# Reading a helical minibinder's interface on a Cro/C1-type HTH domain

The surface in question is a greasy groove with a charged rim. The target is a Cro/C1-type HTH DNA-binding domain-containing protein from Filimonas zeae, possibly a single domain of it. On one side of the groove lie Pro53, Leu54, Thr56 and Phe57; on the other, a helix presents Arg72, Leu76, His79 and Glu80. Two more basic residues, Arg44 and Lys47, sit at one edge, while Glu58 adds a negative charge close to Phe57.

The binder is an 81-residue helical minibinder. Its helix 1 runs along Arg72, Leu76 and Phe57, helix 3 sits over Leu54 to Phe57, and helix 4 covers Pro53, Leu54 and Lys47. Everything here, structures and outcomes alike, was computed by a model scoring the interface; nothing was measured at the bench.

Target sequence: MITEPPFSTAKKLIDSGHIQNIKDLLDTVPKTRLARAMKTAPERFNKLIENPPLFTFEDAYKIADLIGVDERTLVLIIHEEKVRQQQFKEKAQKTKTKK

Starting binder sequence: NEKEKFLELLEKVMKSKVAEEIKKIAKEVGVDDEEELKIIVDNALLKYVDLRLYKGLSEEEAKKRVKKYIEEFYEFYLETQ

Folding the sequences together gives this model.
């Protein structure tokens, strides 16, 4: 668990319900800082952010442990983003392939 | 309340025969790398729970749709690599 800003700030905002999605989390904890804390290559982490379905439960658990919040909260935060982005990407791909 | 129901069912499904069946389906589709299996199975479990809770599908109906989802997701996954 990282007890320093910006991680400590993210914990407070998640616990209070002000962070409810990936966008708000990354507005608080810059992705480069989060990737380093997770010991994940910046390019791999960028792929995860751009393609949330690539997140595993283990990735969510790592973030939750670093921030010091409930692992299930992170699973839900990422799942809601997965569903939203997956629907947009599926729609865009089907449009391109159908011509 | 709905979020709690979602998480309760997810945890139950992760420990169940359904999770084993989903892993088998992914392998049948051609997913044989362990890291790829983690990604595919985690997403398929989430899809299965969505179908059971939000679409009200039976276990059998949900499993049929999850198989198609795995096929489509694996194609998406390969495109992003």
């Amino acid at each position: 668990m990282i007890t320093e800003p910006p991680f400590s700030t993210a914990k407070k905002l998640i616990d209070s319900g002000h962070i409810q999605n990936i966008k708000d989390l990354l507005d608080t904890v810059p992705k480069t800082r989060l990737a380093r804390a997770m010991k994940t290559a910046p390019e791999r982490f960028n792929k995860l952010i751009e393609n949330p379905p690539l997140f595993t439960f283990e990735d969510a658990y790592k973030i939750a442990d670093l921030i010091g919040v409930d692992e299930r909260t992170l699973v839900l935060i990422i799942h809601e983003e997965k569903v939203r982005q997956q629907q947009f990407k599926e729609k865009a791909q089907k449009t391109k392939t159908k011509k | 309340n709905e979020k709690e129901k979602f998480l309760e069912l997810l945890e139950k499904v992760m420990k169940s025969k359904v999770a084993e069946e989903i892993k088998k389906i992914a392998k049948e589709v051609g997913v044989d790398d362990e890291e790829e299996l983690k990604i595919i199975v985690d997403n398929a479990l989430l899809k299965y729970v969505d179908l059971r809770l939000y679409k009200g599908l039976s276990e059998e109906e949900a499993k049929k749709r999850v198989k198609k989802y795995i096929e489509e997701f694996y194609e998406f996954y390969l495109e992003t690599q």

Each round put one or two swaps into the template, meaning the best design so far. Try guessing each outcome before reading on.

## Arg72, Leu54 and the Phe57–His79 pocket

The first round paired E8D on helix 1 with Y69F on helix 4. Together they were predicted to stabilize the complex, so both entered the template. Glu8 had made no lasting contact with the target, whereas Asp8 formed a salt bridge with the target's Arg72, and the binder's Glu11 now packed against that arginine too. Residue 69 touched nothing on the target before or after. The new acid–base pair is a plausible reason for the gain, though the pairing leaves the share of Y69F unknown.

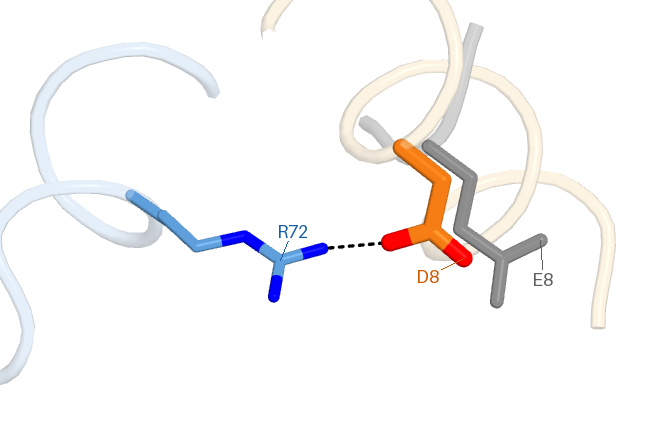
E8D on the binder, with the old side chain in gray, the new one in orange and the target's Arg72 in blue. Each close-up shows one of several predicted models, with close polar atoms joined by dashes; only those that persist from model to model count as bonds in the text.

Next came I39Q, a lone swap in the middle of helix 3. It was predicted to destabilize the complex strongly, and the template stayed as it was. Ile39 had packed on the target's Leu54. Gln39 still packed there, reached Thr56 as well, and its side chain hydrogen-bonded to the backbone of Leu54. On paper that is more contact, not less. A likely cost is burying a polar amide where a purely greasy side chain had been.

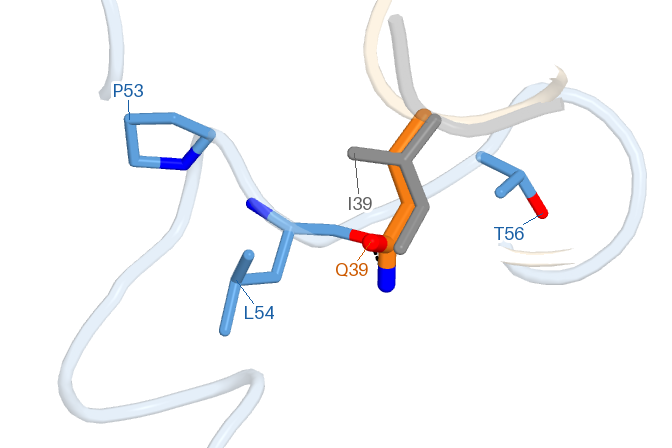
I39Q on the binder, beside the target's Pro53, Leu54 and Thr56.

The following round brought in two positive charges, L7R on helix 1 and L46K on helix 3. The pair was predicted to destabilize the complex strongly, and neither was kept. Leu7 had packed on Arg72 and Leu76, and Leu46 on Phe57 and His79. With the swaps in place, the model could not settle on a trustworthy position for either side chain. Arg7 would put like charge near Arg72, and Lys46 would put a charge in a greasy pocket, so both may have hurt; the round cannot divide the blame.

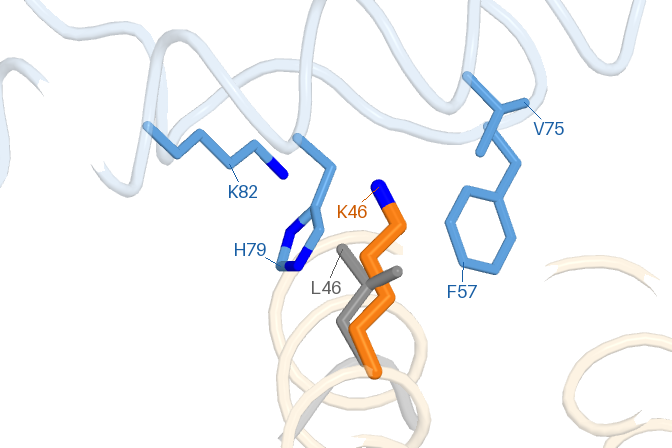
L46K laid onto the earlier design's pose, near the target's Phe57, Val75, His79 and Lys82.

Residue 46 was then tested with an aromatic, L46F, alongside T80S near the end of helix 4. This combination was predicted to destabilize the complex, and the template did not change. Phe46 kept Phe57 and His79 and added Val75 and Lys82. Thr80, which had only brushed Lys47, Asn51 and Leu54, became a serine with no lasting contact, and the binder's Phe76 lost its packing on Pro53. The bulkier ring may have disturbed the fit elsewhere, but T80S could also have contributed.

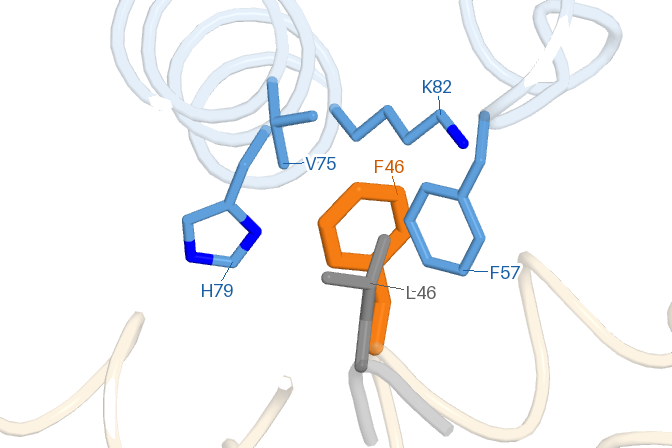
L46F on the binder, with the target's Phe57, Val75, His79 and Lys82.

## Helix 4 over Pro53, and Asp42 at Phe57

T80S returned in the next round, this time with F73I, also on helix 4. The two were predicted to destabilize the complex, and the template held. Ile73 packed on the target's Pro53 just as Phe73 had. Ser80 now made a hydrogen bond from its own backbone to Lys47, while Asn43 gained packing on Pro53 and Phe76 on Asn51. The contacts therefore do not explain the loss. One possibility is that Pro53 prefers the flat face of an aromatic ring to a branched aliphatic chain.

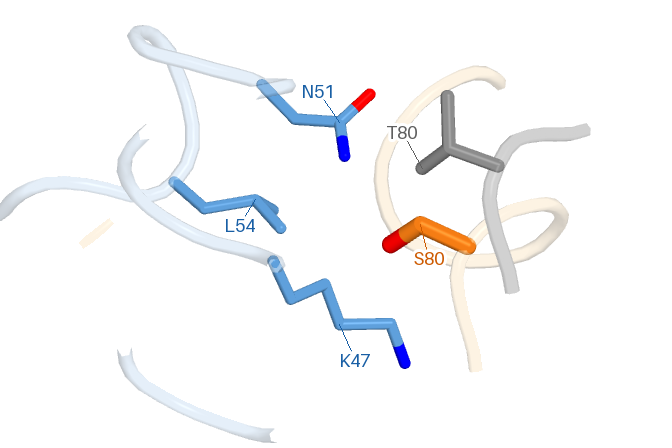
T80S on the binder, near the target's Lys47, Asn51 and Leu54.

D42V was tried alone, on helix 3. It was predicted to destabilize the complex strongly, and Asp42 stayed. In the template, the side chain of Asp42 hydrogen-bonded to the backbone of the target's Phe57 and packed against that residue. Valine is of similar size but has no polar group to replace the bond, which is the probable reason for the loss. The model no longer found a reliable placement for residue 42. Because nothing else changed, this result belongs to D42V itself.

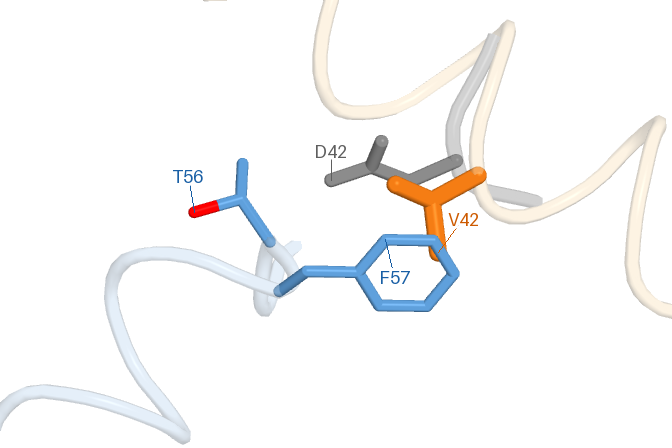
D42V laid onto the earlier design's pose, beside the target's Thr56 and Phe57.

Another lone swap followed, F76W on helix 4. This one was predicted to stabilize the complex, and Trp76 joined the template. Phe76 had packed on Pro53 only; Trp76 covered Asn51, Pro53 and Leu54. The binder's Lys38 also picked up packing on Glu58. The larger aromatic surface, spread over a proline and a leucine, is the natural explanation, and here the credit does go to a single swap.

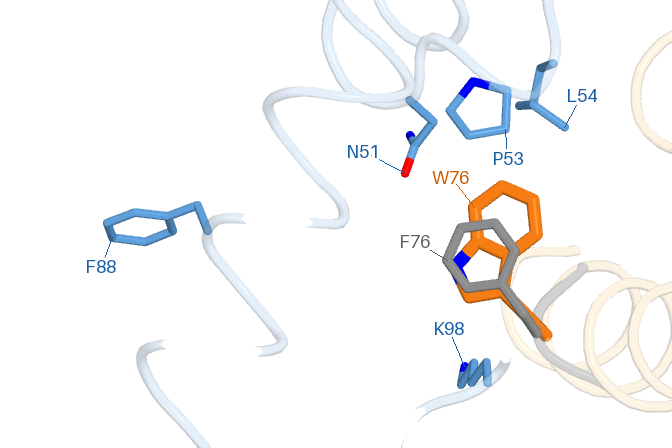
F76W on the binder, with nearby target residues including Asn51, Pro53 and Leu54.

If one tryptophan is possible on helix 4, what about a second? The next round tried F73W together with F69Y, which put back the tyrosine of the starting design. The pair was predicted to destabilize the complex, so both phenylalanines remained. Tyr69 again touched nothing. Trp73 traded packing on Pro53 for a side-chain hydrogen bond to that residue's backbone. Asp42 gained packing on Thr56, and Asn43 gained packing on Pro53 and a hydrogen bond to the backbone of Phe55. Added contacts evidently did not make up for something, perhaps the lost ring packing at Pro53.

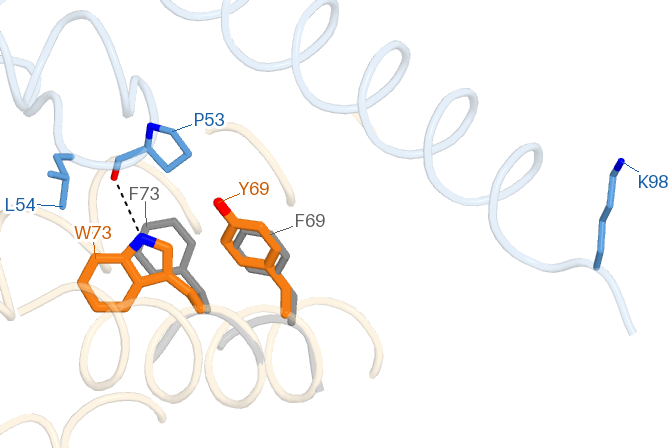
F73W and F69Y on the binder, with the target's Pro53, Leu54 and Lys98.

## Back to the Phe57–His79 pocket

K3A on helix 1 and L46Y on helix 3 came next. Together they were predicted to destabilize the complex strongly, and the template was left alone. Ala3 still packed on the target's Leu76. Tyr46 packed on Phe57, Val75, His79 and Lys82, and its side chain hydrogen-bonded to the backbone of Val75; Leu7 reached Val75 as well. Against that, Phe6 lost Leu76, and Asp50 lost its hydrogen bond to His79. As with Phe46, a ring at residue 46 touched more of the target in a worse design, which hints that the pocket suits something leucine-sized. K3A muddies that reading.

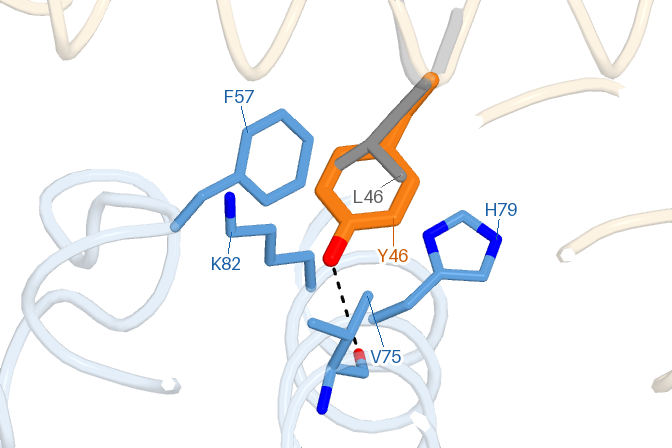
L46Y on the binder, with the target's Phe57, Val75, His79 and Lys82.

## The charged rim: Arg72, His79, Lys47 and Glu58

The next round changed two acids, D8K on helix 1 and D50F on helix 3. A strongly destabilized complex was the prediction, and both aspartates stayed. Asp8 had held a salt bridge with Arg72; Lys8 held nothing, and it brought positive charge towards an arginine. Asp50 had hydrogen-bonded to His79 through its side chain, and Phe50 made no lasting contact. Either loss could account for the result.

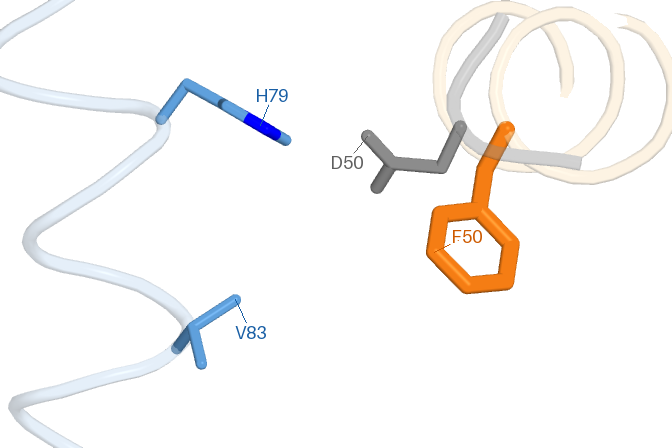
D50F on the binder, near the target's His79 and Val83.

V18I on helix 2 and T80V on helix 4 were then tried together. The pair was predicted to stabilize the complex, and both were carried forward. Residue 18 faced no target residue in either form. Val80 kept the backbone hydrogen bond to Lys47 that Thr80 had made, as a bond from the main chain can survive a change of side chain. Phe6 lost its packing on Leu76. Nothing in the contacts accounts for the improvement, and the two swaps cannot be separated.

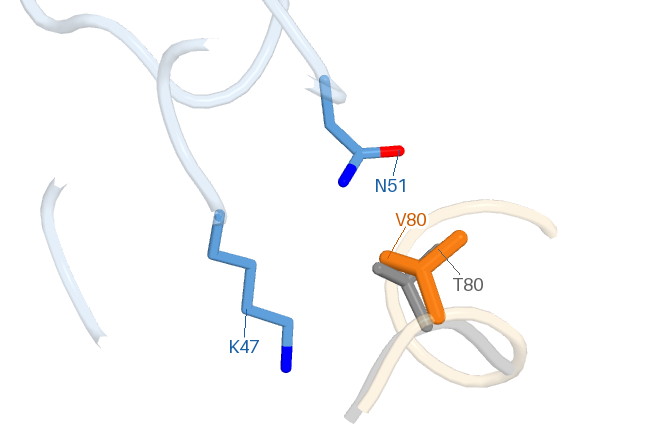
T80V on the binder, beside the target's Lys47 and Asn51.

E35D on helix 3 went in with Q81L at the chain's end. They were predicted to destabilize the complex, so the template kept Glu35 and Gln81. Glu35 had loosely approached the target's Arg44, and the shorter Asp35 made no lasting contact, which may be part of the story. Leu81, like Gln81, only grazed Lys47. Phe6 regained Leu76, evidently without rescuing the design.

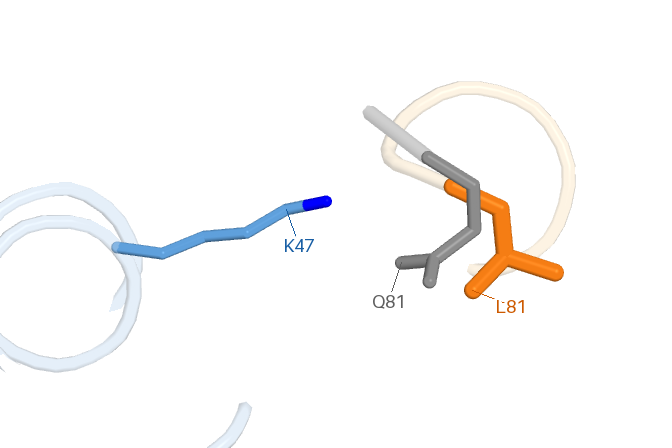
Q81L on the binder, with the target's Lys47.

Two charge reversals on helix 3 shared the next round: K38E and D50K. The pair was predicted to stabilize the complex, and both entered the template. This is a puzzle. Lys38 had formed a salt bridge with the target's Glu58, and Glu38 gave that up to pack on Thr56. Lys50 packed on His79 in place of Asp50's hydrogen bond, and Asp42 gained packing on Thr56. The contacts do not explain why this came out ahead, nor which swap mattered.

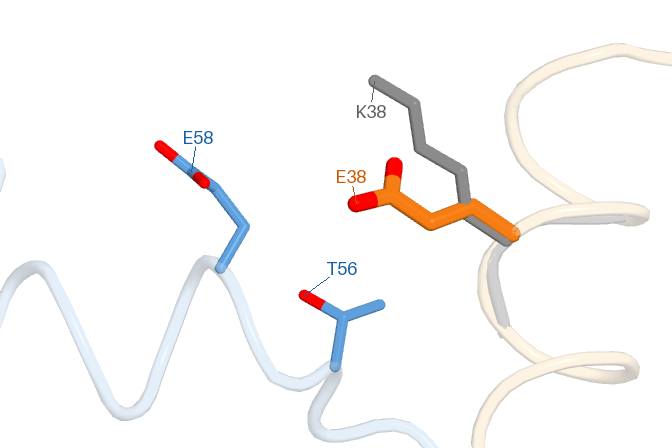
K38E on the binder, near the target's Thr56 and Glu58.

## Leu54 and Phe57 from helices 3, 1 and 4

Residue 39 came up again as I39F, paired with E72L on helix 4. The pair was predicted to destabilize the complex strongly, and Ile39 stayed. It had packed on Leu54 and Thr56, while Glu72 had no lasting contact. Neither new side chain could be placed with any assurance. A phenylalanine may simply be too large for the spot, although E72L could share the blame.

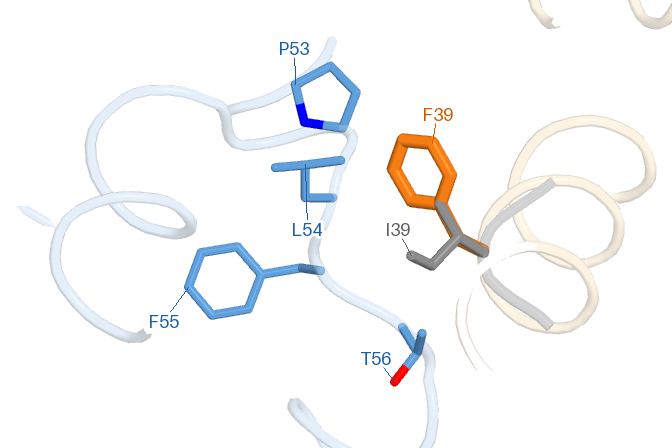
I39F laid onto the earlier design's pose, with the target's Pro53, Leu54, Phe55 and Thr56.

I39H followed, with M14Y on helix 1. Once more the complex was predicted to be strongly destabilized, and the template did not move. Met14 had packed on the target's Phe57 and Ile39 on Leu54 and Thr56; the model gave no dependable position for either replacement. Histidine brings polarity to a greasy contact, a likely handicap, but the effect of M14Y cannot be set apart.

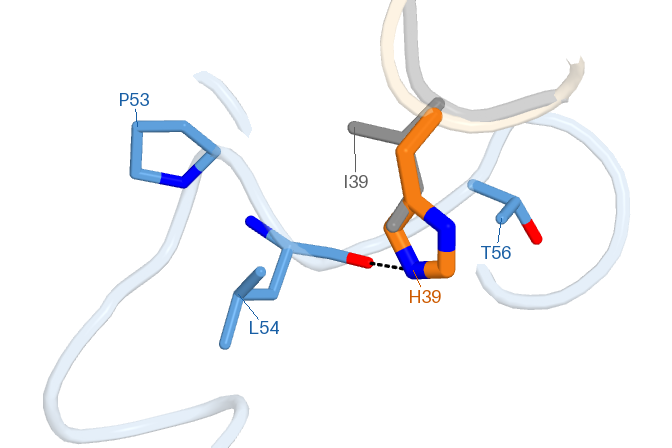
I39H on the binder, beside the target's Pro53, Leu54 and Thr56.

L10M on helix 1 and Q81Y at the chain's end made up the next round. They were predicted to destabilize the complex strongly, and neither was adopted. Met10 packed on Phe57 as Leu10 had. Tyr81 packed on Lys47 and Leu54, where Gln81 had only grazed Lys47, and Leu46 gained Lys82. The one contact lost was the salt bridge between the binder's Lys3 and the target's Glu80, which may have contributed but hardly seems enough alone.

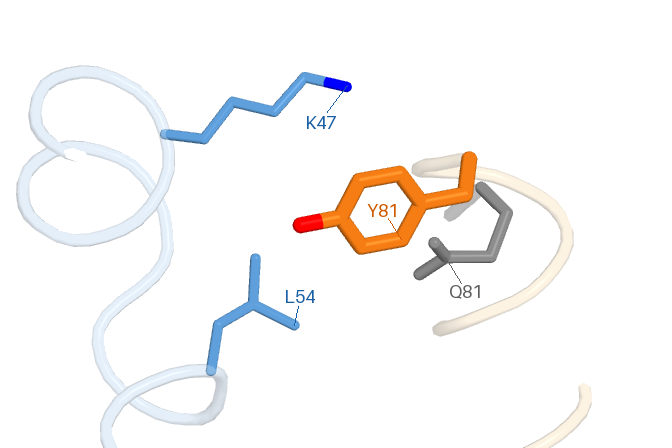
Q81Y on the binder, with the target's Lys47 and Leu54.

## What this target wants from a binder

The rounds ended there, and the best design was the template left by K38E and D50K. It carries E8D, V18I, K38E, D50K, Y69F, F76W and T80V, and was predicted to be strongly stabilized relative to the start.

Final binder sequence: NEKEKFLDLLEKVMKSKIAEEIKKIAKEVGVDDEEELEIIVDNALLKYVKLRLYKGLSEEEAKKRVKKFIEEFYEWYLEVQ

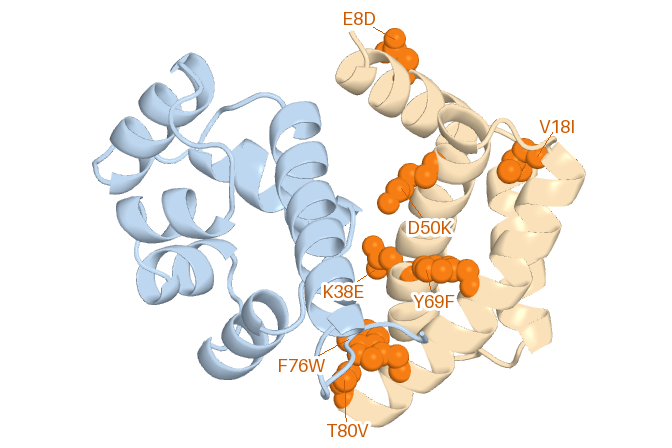
The whole final complex, target in pale blue and binder in pale orange, with side chains that differ from the start as orange spheres.

The predictions favor a greasy centre with exact polar points around it. Residue 39 should stay isoleucine against Leu54 and Thr56: glutamine failed there alone, and phenylalanine and histidine failed in company. Residue 46 looks best as leucine between Phe57 and His79, since lysine, phenylalanine and tyrosine all came with losses, though always beside another swap. Leu7, Leu10 and Met14 complete this greasy face, and the one replacement tried at each sat in a losing pair.

Asp42 is the clearest polar requirement, needing a side chain that can hydrogen-bond to the backbone of Phe57. Asn43 does a similar job at Pro53 but was never varied. Near Arg72 the binder wants an acid, with Asp8 the favored form and lysine a poor bet. Lys3 facing Glu80 and Glu35 facing Arg44 also match charge with charge.

On helix 4, a broad aromatic at residue 76 is well supported by a lone swap. Residue 73 seems to prefer phenylalanine over isoleucine or tryptophan, with the usual doubt about paired swaps. At residue 80, valine appeared in a better design and serine in two worse ones. Glu38 and Lys50 are worth keeping together, as their separate effects are unknown.

Above all, avoid polar or charged groups in the greasy centre, and don't take a longer list of contacts as proof of a better design. Several losing swaps here touched more of the target than the residues they replaced.